The target was the endoribonuclease GhoS from Enterobacterales: MSQSAIACYVVTFSYPQADLAENAKLNNQLMLEGFATTVADSDGIPHELGPNSYAITSLQDKSDVERLAQALGKVALGQEPEVEAVLRDEYFTQLWAARNPSKGRS

The starting design was a helical minibinder of 89 residues: SDFSLAEYRRRLRRVVEASGDPQAAIVAERALRIAMLWEQGQLPEEEARRQFAGVLRRARALSAPVRRVLEEFVRDFRGYMARKRRARQ

Co-folded model of the target and the binder:
């Protein structure tokens, strides 16, 4: 039926300045709410996410996850960051495509 | 079943958006996460009940519409967990 659909998102934060103190506050707020710095691929192998990207498993959809991330960023940074959440599978598809742009399906 | 997580998710989204309060979004996600972890078998019922008590404590500082939906959610989810446990016996 509808809503036991649990999904994993990779959320990327963007804002004009990112000093060490601001990054630490944001990291701490996100970790408290269940965000992680790694995400597992379809084979179960964990990958470290780059700076400003975190993974979260949630019952909510993309727009709700983005709202949560914006709220946590506002609490940690004092102003709203730009955020983009993508599904885990989309994240890995984009990562693979970026790493191998000429190796797409023929 | 008499409990719908999907309906509570929609209700929480509505009141959280209307509040414009970042803390409401954070507390609502925490409540939904506790429910998710219990459904997945990753959080024992006793621990889920303790964490829901923390949600209710934080909800006291939120606007009444948000607090009311959170209180109803926690009450109904606790009943749902109890019914599932008894059905296994």
């Amino acid at each position: 039926m509808s809503q036991s659909a649990i999904a994993c998102y990779v959320v990327t934060f963007s804002y004009p300045q990112a000093d060490l103190a601001e990054n630490a506050k944001l990291n701490n707020q996100l970790m408290l709410e269940g965000f992680a710095t790694t995400v597992a691929d379809s084979d179960g192998i964990p990958h470290e996410l780059g700076p400003n990207s975190y993974a979260i498993t949630s019952l909510q959809d993309k727009s709700d996850v983005e709202r949560l991330a914006q709220a946590l960023g506002k609490v940690a940074l004092g102003q709203e960051p730009e955020v983009e959440a993508v599904l885990r599978d989309e994240y890995f598809t984009q990562l693979w495509a970026a790493r191998n742009p000429s190796k797409g399906r023929s | 079943s008499d409990f719908s997580l999907a309906e509570y998710r929609r209700r929480l989204r509505r009141v959280v958006e209307a509040s414009g309060d970042p803390q409401a979004a954070i507390v609502a996600e925490r409540a939904l996460r506790i429910a998710m972890l219990w459904e997945q078998g990753q959080l024992p019922e006793e621990e889920a009940r303790r964490q829901f008590a923390g949600v209710l404590r934080r909800a006291r500082a939120l606007s009444a519409p948000v607090r009311r939906v959170l209180e109803e959610f926690v009450r109904d989810f606790r009943g749902y967990m109890a019914r599932k446990r008894r059905a296994r016996q």

The site on GhoS combined a helical surface (E33, D64, R67, L68, A71 and L72) with a strand and loop running from T57 to D61, and with I6 near the N-terminus. The binder's second helix supplied most of the contacts, while its first helix lay against target L59, D64 and R67. All structures here were modeled, and every effect on binding is a prediction drawn from them, not a measurement.

## Trial 1: M36W

Predicted affinity decreased sharply with M36W. On the binder's second helix, M36 had rested against target I6, T57, S58 and L59, but the tryptophan variant could not be placed reliably. A rigid indole was probably too bulky for a space that suited flexible methionine.

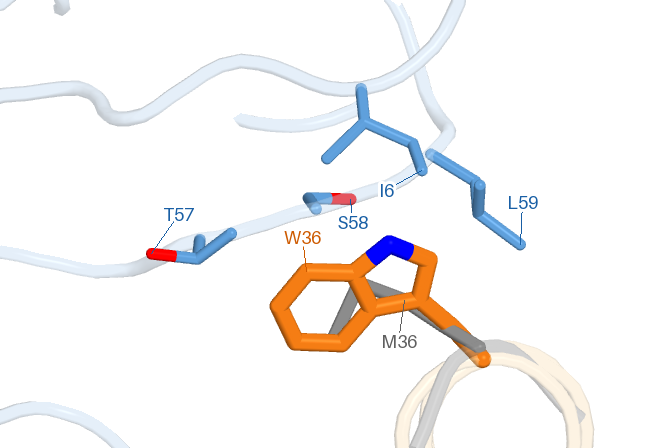
M36W is shown with the old side chain in gray, the new one in orange, and target I6, T57, S58 and L59 in blue. Each close-up shows one of several predicted models, with close polar atoms joined by dashes; the description keeps to bonds found in a majority of the models.

## Trial 2: I26Q

I26Q, also on the second helix, came out far behind the start in the prediction. Isoleucine had covered target E33, A71 and L72, and with glutamine the binding mode became uncertain. A polar amide presumably suited this largely nonpolar patch poorly.

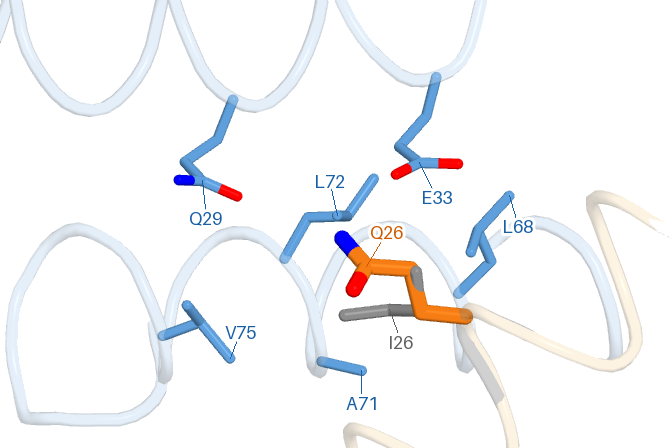
I26Q is overlaid on the earlier design's pose beside target E33, L68, A71 and L72.

## Trial 3: E29D

E29D was predicted to boost binding greatly, and the variant became the current lead. Midway along the second helix, glutamate had hydrogen-bonded to target S58 and Q60 and touched L68. Aspartate kept the Q60 and L68 contacts, while binder R33 gained a hydrogen bond to the backbone of target E33. Holding the polar group closer to the helix may have let the surfaces fit better.

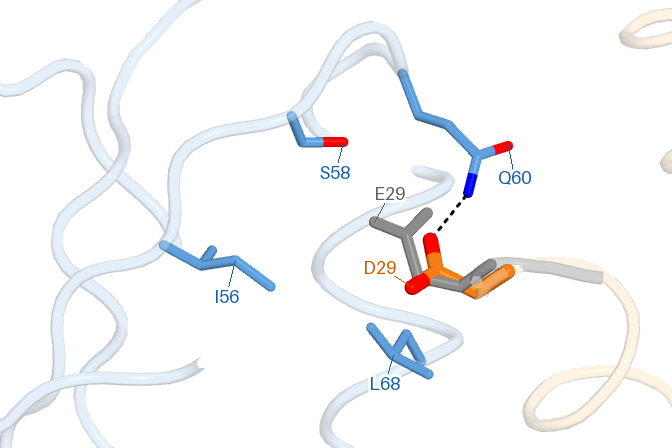
E29D appears with target I56, S58, Q60 and L68.

## Trial 4: R30M

With R30M, predicted affinity fell far below that of the current lead. Binder R30 had formed a salt bridge with target E33, and the variant gave no dependable complex. Methionine is long but uncharged, which suggested that the charge mattered.

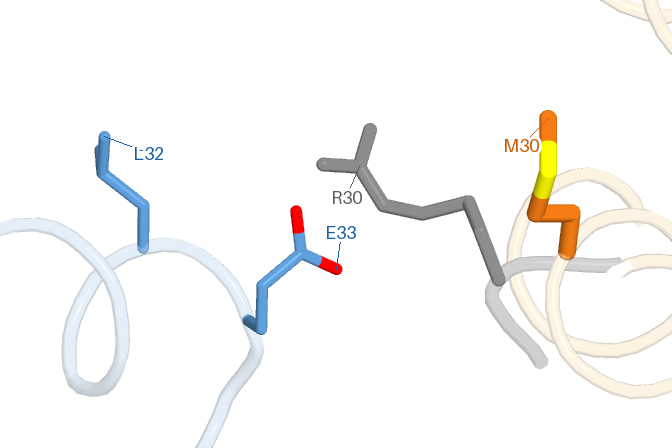
R30M is drawn beside target L32 and E33.

## Trial 5: R33N

The prediction ranked R33N much lower. Arginine had reached from the second helix to hydrogen-bond with the backbone of target E33 and T57 and lie against I56. Asparagine, probably too short to do the same, only grazed target S58, L59 and Q60. The binder shifted, gaining some contacts but losing others, including that between its M36 and target I6.

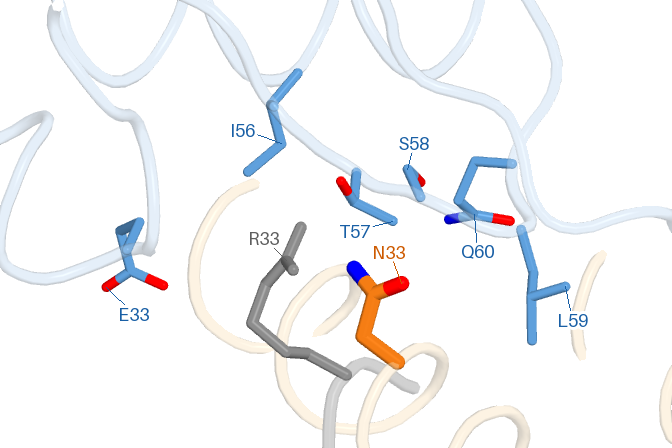
R33N is shown among target E33 and I56 through Q60.

## Trial 6: I26N and R30N

Together, I26N and R30N were predicted to diminish binding severely. They removed the side chains that covered target A71 and L72 and paired with target E33, and no convincing arrangement remained. Either change could have been responsible.

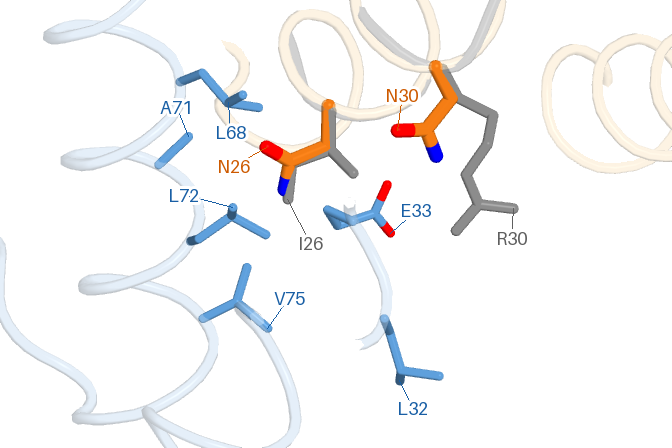
I26N and R30N are overlaid on the earlier design's pose near target E33, L68, A71 and L72.

## Trial 7: P22V

P22V brought a large decrease in predicted affinity. Proline had touched target A71 from the start of the second helix, and the valine variant had no well-defined position on GhoS. Since valine is also nonpolar, proline's constrained backbone may have been what counted.

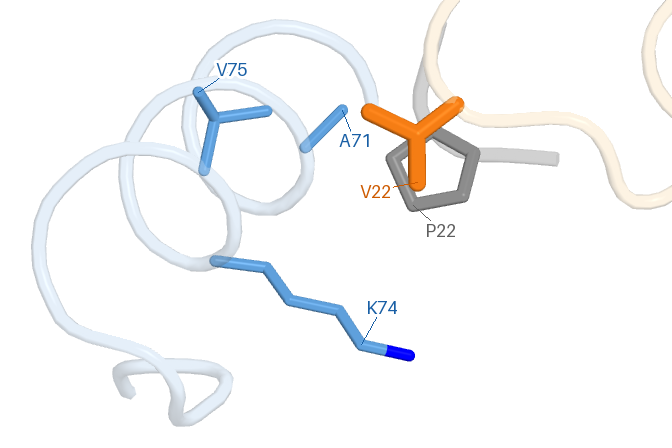
P22V appears beside target A71, K74 and V75.

## Trial 8: Q23I and D29M

The pair Q23I and D29M came out far behind in the prediction. Binder Q23 had only brushed target V75, and isoleucine made no lasting contact. Methionine lay against target Q60 and L68 without aspartate's hydrogen bond to Q60, and binder R33 lost its bond to the target E33 backbone. These polar losses were a plausible cause, although neither change was tested alone.

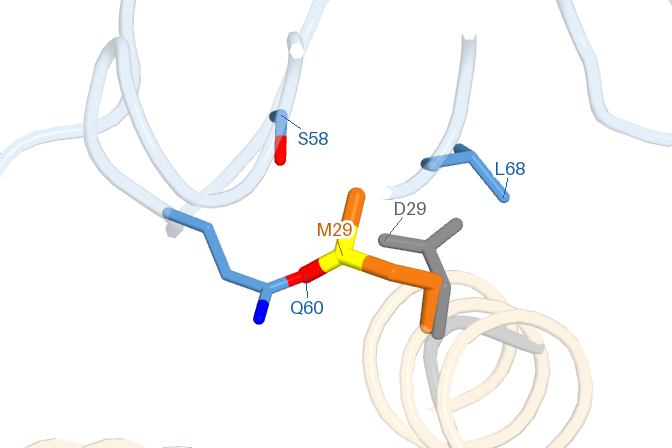
D29M is drawn with target S58, Q60 and L68.

## Trial 9: M36V

M36V was predicted to diminish binding greatly. The modeled complex became unreliable, perhaps because short, branched valine could not span target I6 and T57 to L59 as methionine had.

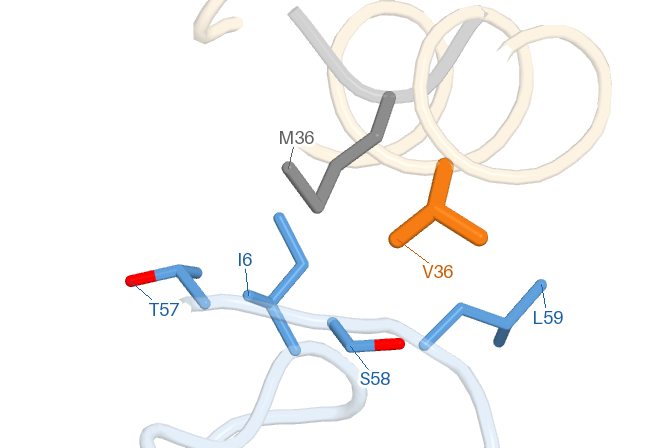
M36V is shown against target I6, T57, S58 and L59.

## Trial 10: M36A and R58K

Predicted affinity dropped steeply when M36A was combined with R58K, and the binder's placement became uncertain. Binder R58, on the third helix, had made only glancing contact with target E33. Losing methionine's broad packing seemed the likelier cause, but this trial could not separate the changes.

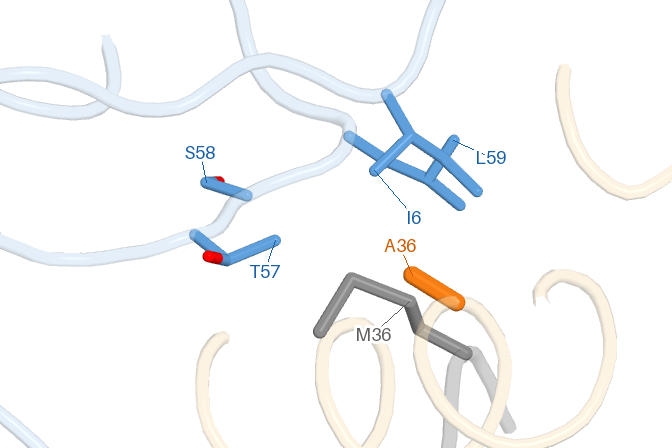
M36A appears with target I6, T57, S58 and L59.

## Trial 11: R33Y

R33Y ranked far lower than the current lead in the prediction. No trustworthy complex emerged, and a stiff, neutral ring was probably a poor substitute for the flexible, charged arginine that had reached target E33, I56 and T57.

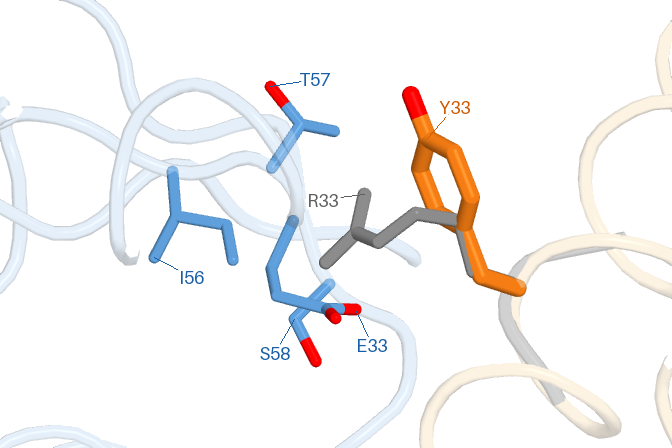
R33Y is drawn near target E33, I56, T57 and S58.

## Trial 12: M36A

On its own, M36A also decreased predicted affinity sharply and left the binding mode unresolved. The loss therefore did not require R58K. A methyl group presumably left the surface around target I6 and L59 uncovered.

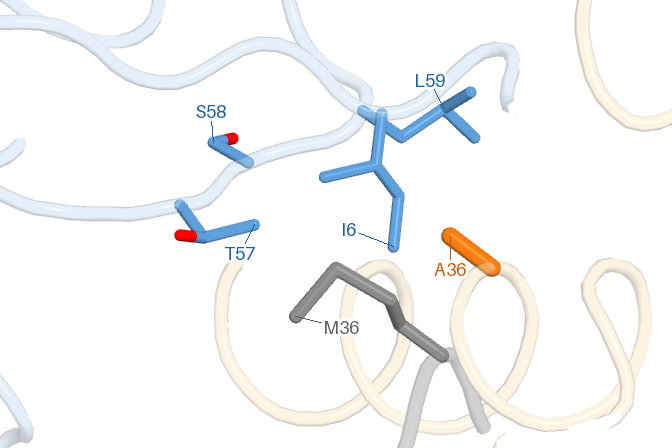
M36A is shown facing target I6, T57, S58 and L59.

## Trial 13: P22M and M36N

The prediction put P22M with M36N far behind. Proline's contact with target A71 and methionine's packing around target L59 gave way to an ill-defined complex. Both positions had already proved sensitive, so the loss could not be assigned to either.

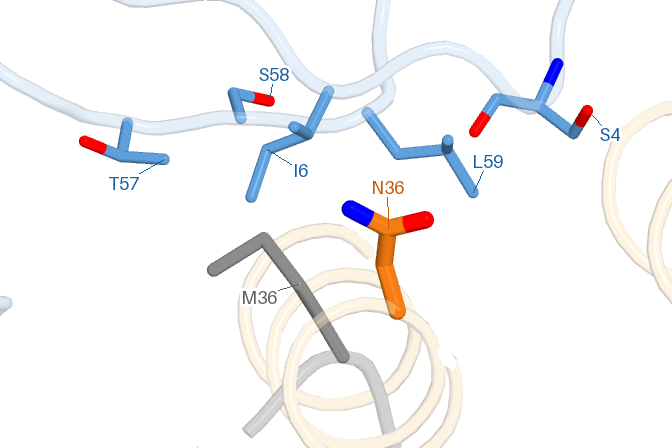
M36N appears among target S4, I6, T57, S58 and L59.

## Trial 14: R13S

Predicted affinity increased with R13S, which joined E29D in the current lead. On the first helix, arginine had formed salt bridges with target D61 and D64 but also sat near positively charged target R67. Serine hydrogen-bonded to D64, and relief from repulsion may have outweighed the lost salt bridges.

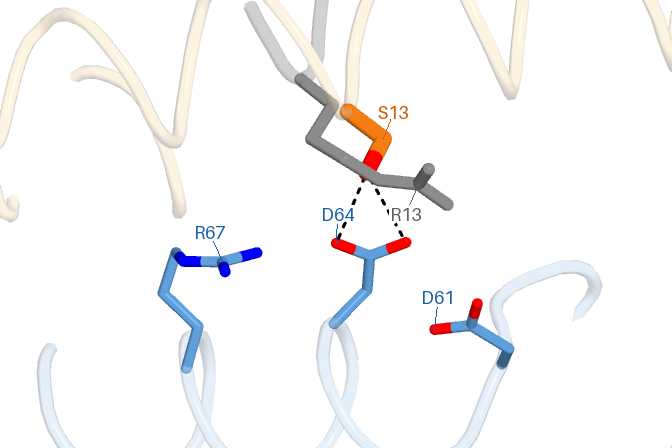
R13S is drawn with target D61, D64 and R67.

## Trial 15: R9V and D29H

R9V and D29H together came out ahead in the prediction, and both entered the current lead. On the first helix, R9 had bonded to the target Q3 backbone, touched L59 and paired with D64, whereas valine only skimmed target S4, L59 and Q60. Histidine kept aspartate's contact with target L68 and exchanged the Q60 hydrogen bond for one to the backbone of target E33, against which both it and binder R30 now rested.

Binder R33 meanwhile lost its backbone hydrogen bonds and its contact with target I56, so these were dispensable in this setting. Closer packing around target E33 may have compensated, but neither change could be credited alone.

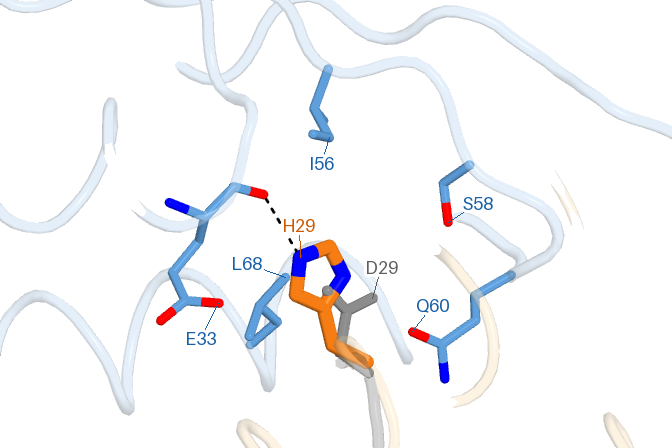
D29H is shown with target E33, I56, S58, Q60 and L68.

## Trial 16: P44E

P44E left predicted affinity about the same and was not kept. Neither residue at this binder loop position made sustained contact with GhoS.

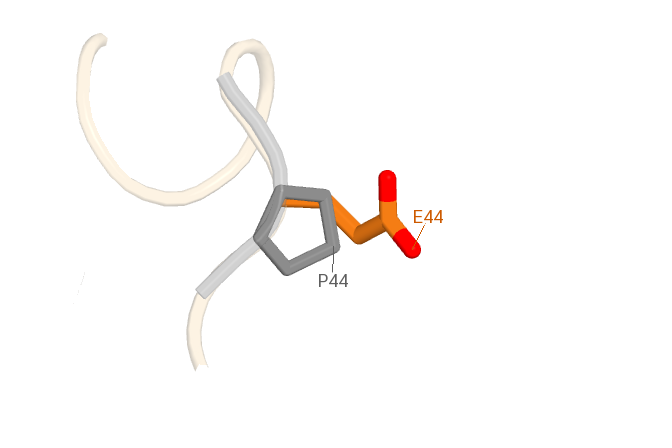
P44E is shown with no target residue near enough to draw.

## Trial 17: R10Q

R10Q ranked about level with the current lead in the prediction and was not carried forward. Although on the first helix, neither arginine nor glutamine engaged the target consistently.

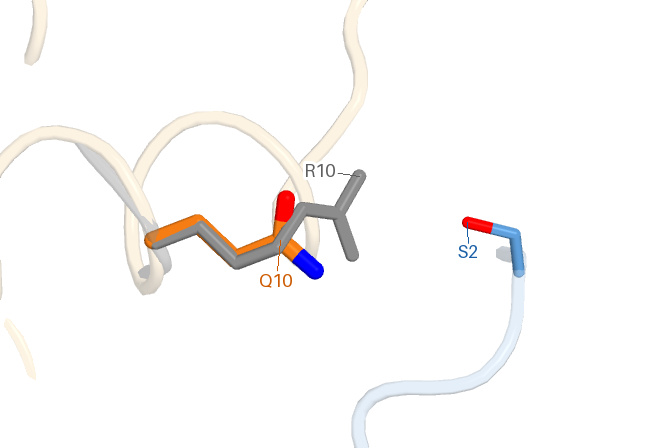
R10Q appears with target S2.

## Trial 18: L32I

Predicted binding was essentially unchanged by L32I, so leucine stayed. Both isomers lay against target L59 and Q60 from the second helix, apparently serving equally well.

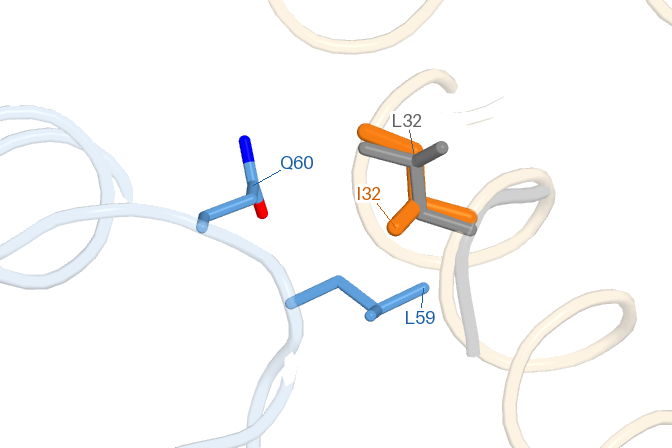
L32I is drawn beside target L59 and Q60.

## The final design

The best design came from trial 15, carried R9V, R13S and E29H, and ranked far higher than the start in the prediction, with a confidently modeled interface. Its sequence was: SDFSLAEYVRRLSRVVEASGDPQAAIVAHRALRIAMLWEQGQLPEEEARRQFAGVLRRARALSAPVRRVLEEFVRDFRGYMARKRRARQ

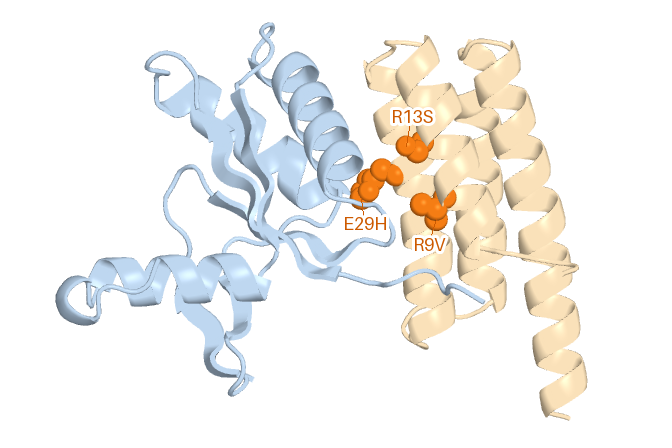
The final complex is shown with the target in pale blue, the binder in pale orange, and side chains that differ from the start as orange spheres.

The predictions favored a binder anchored by its second helix: proline at 22 against target A71, nonpolar isoleucine at 26 over target A71 and L72, arginine at 30 paired with target E33, and methionine at 36 across target I6 and T57 to L59. Binder position 29 did best with a hydrogen-bonding group held close to the helix, either aspartate or, alongside R9V, histidine. Arginine was preferred at binder position 33, although the final contacts did not explain why. Position 32 accepted leucine or isoleucine, and on the first helix, small, neutral serine at 13 suited the mixed charges of target D64 and R67.

The predictions disfavored bulkier or shorter replacements for binder M36, polar amides at 26, valine at 22, and neutral substitutes for the arginines at 30 and 33.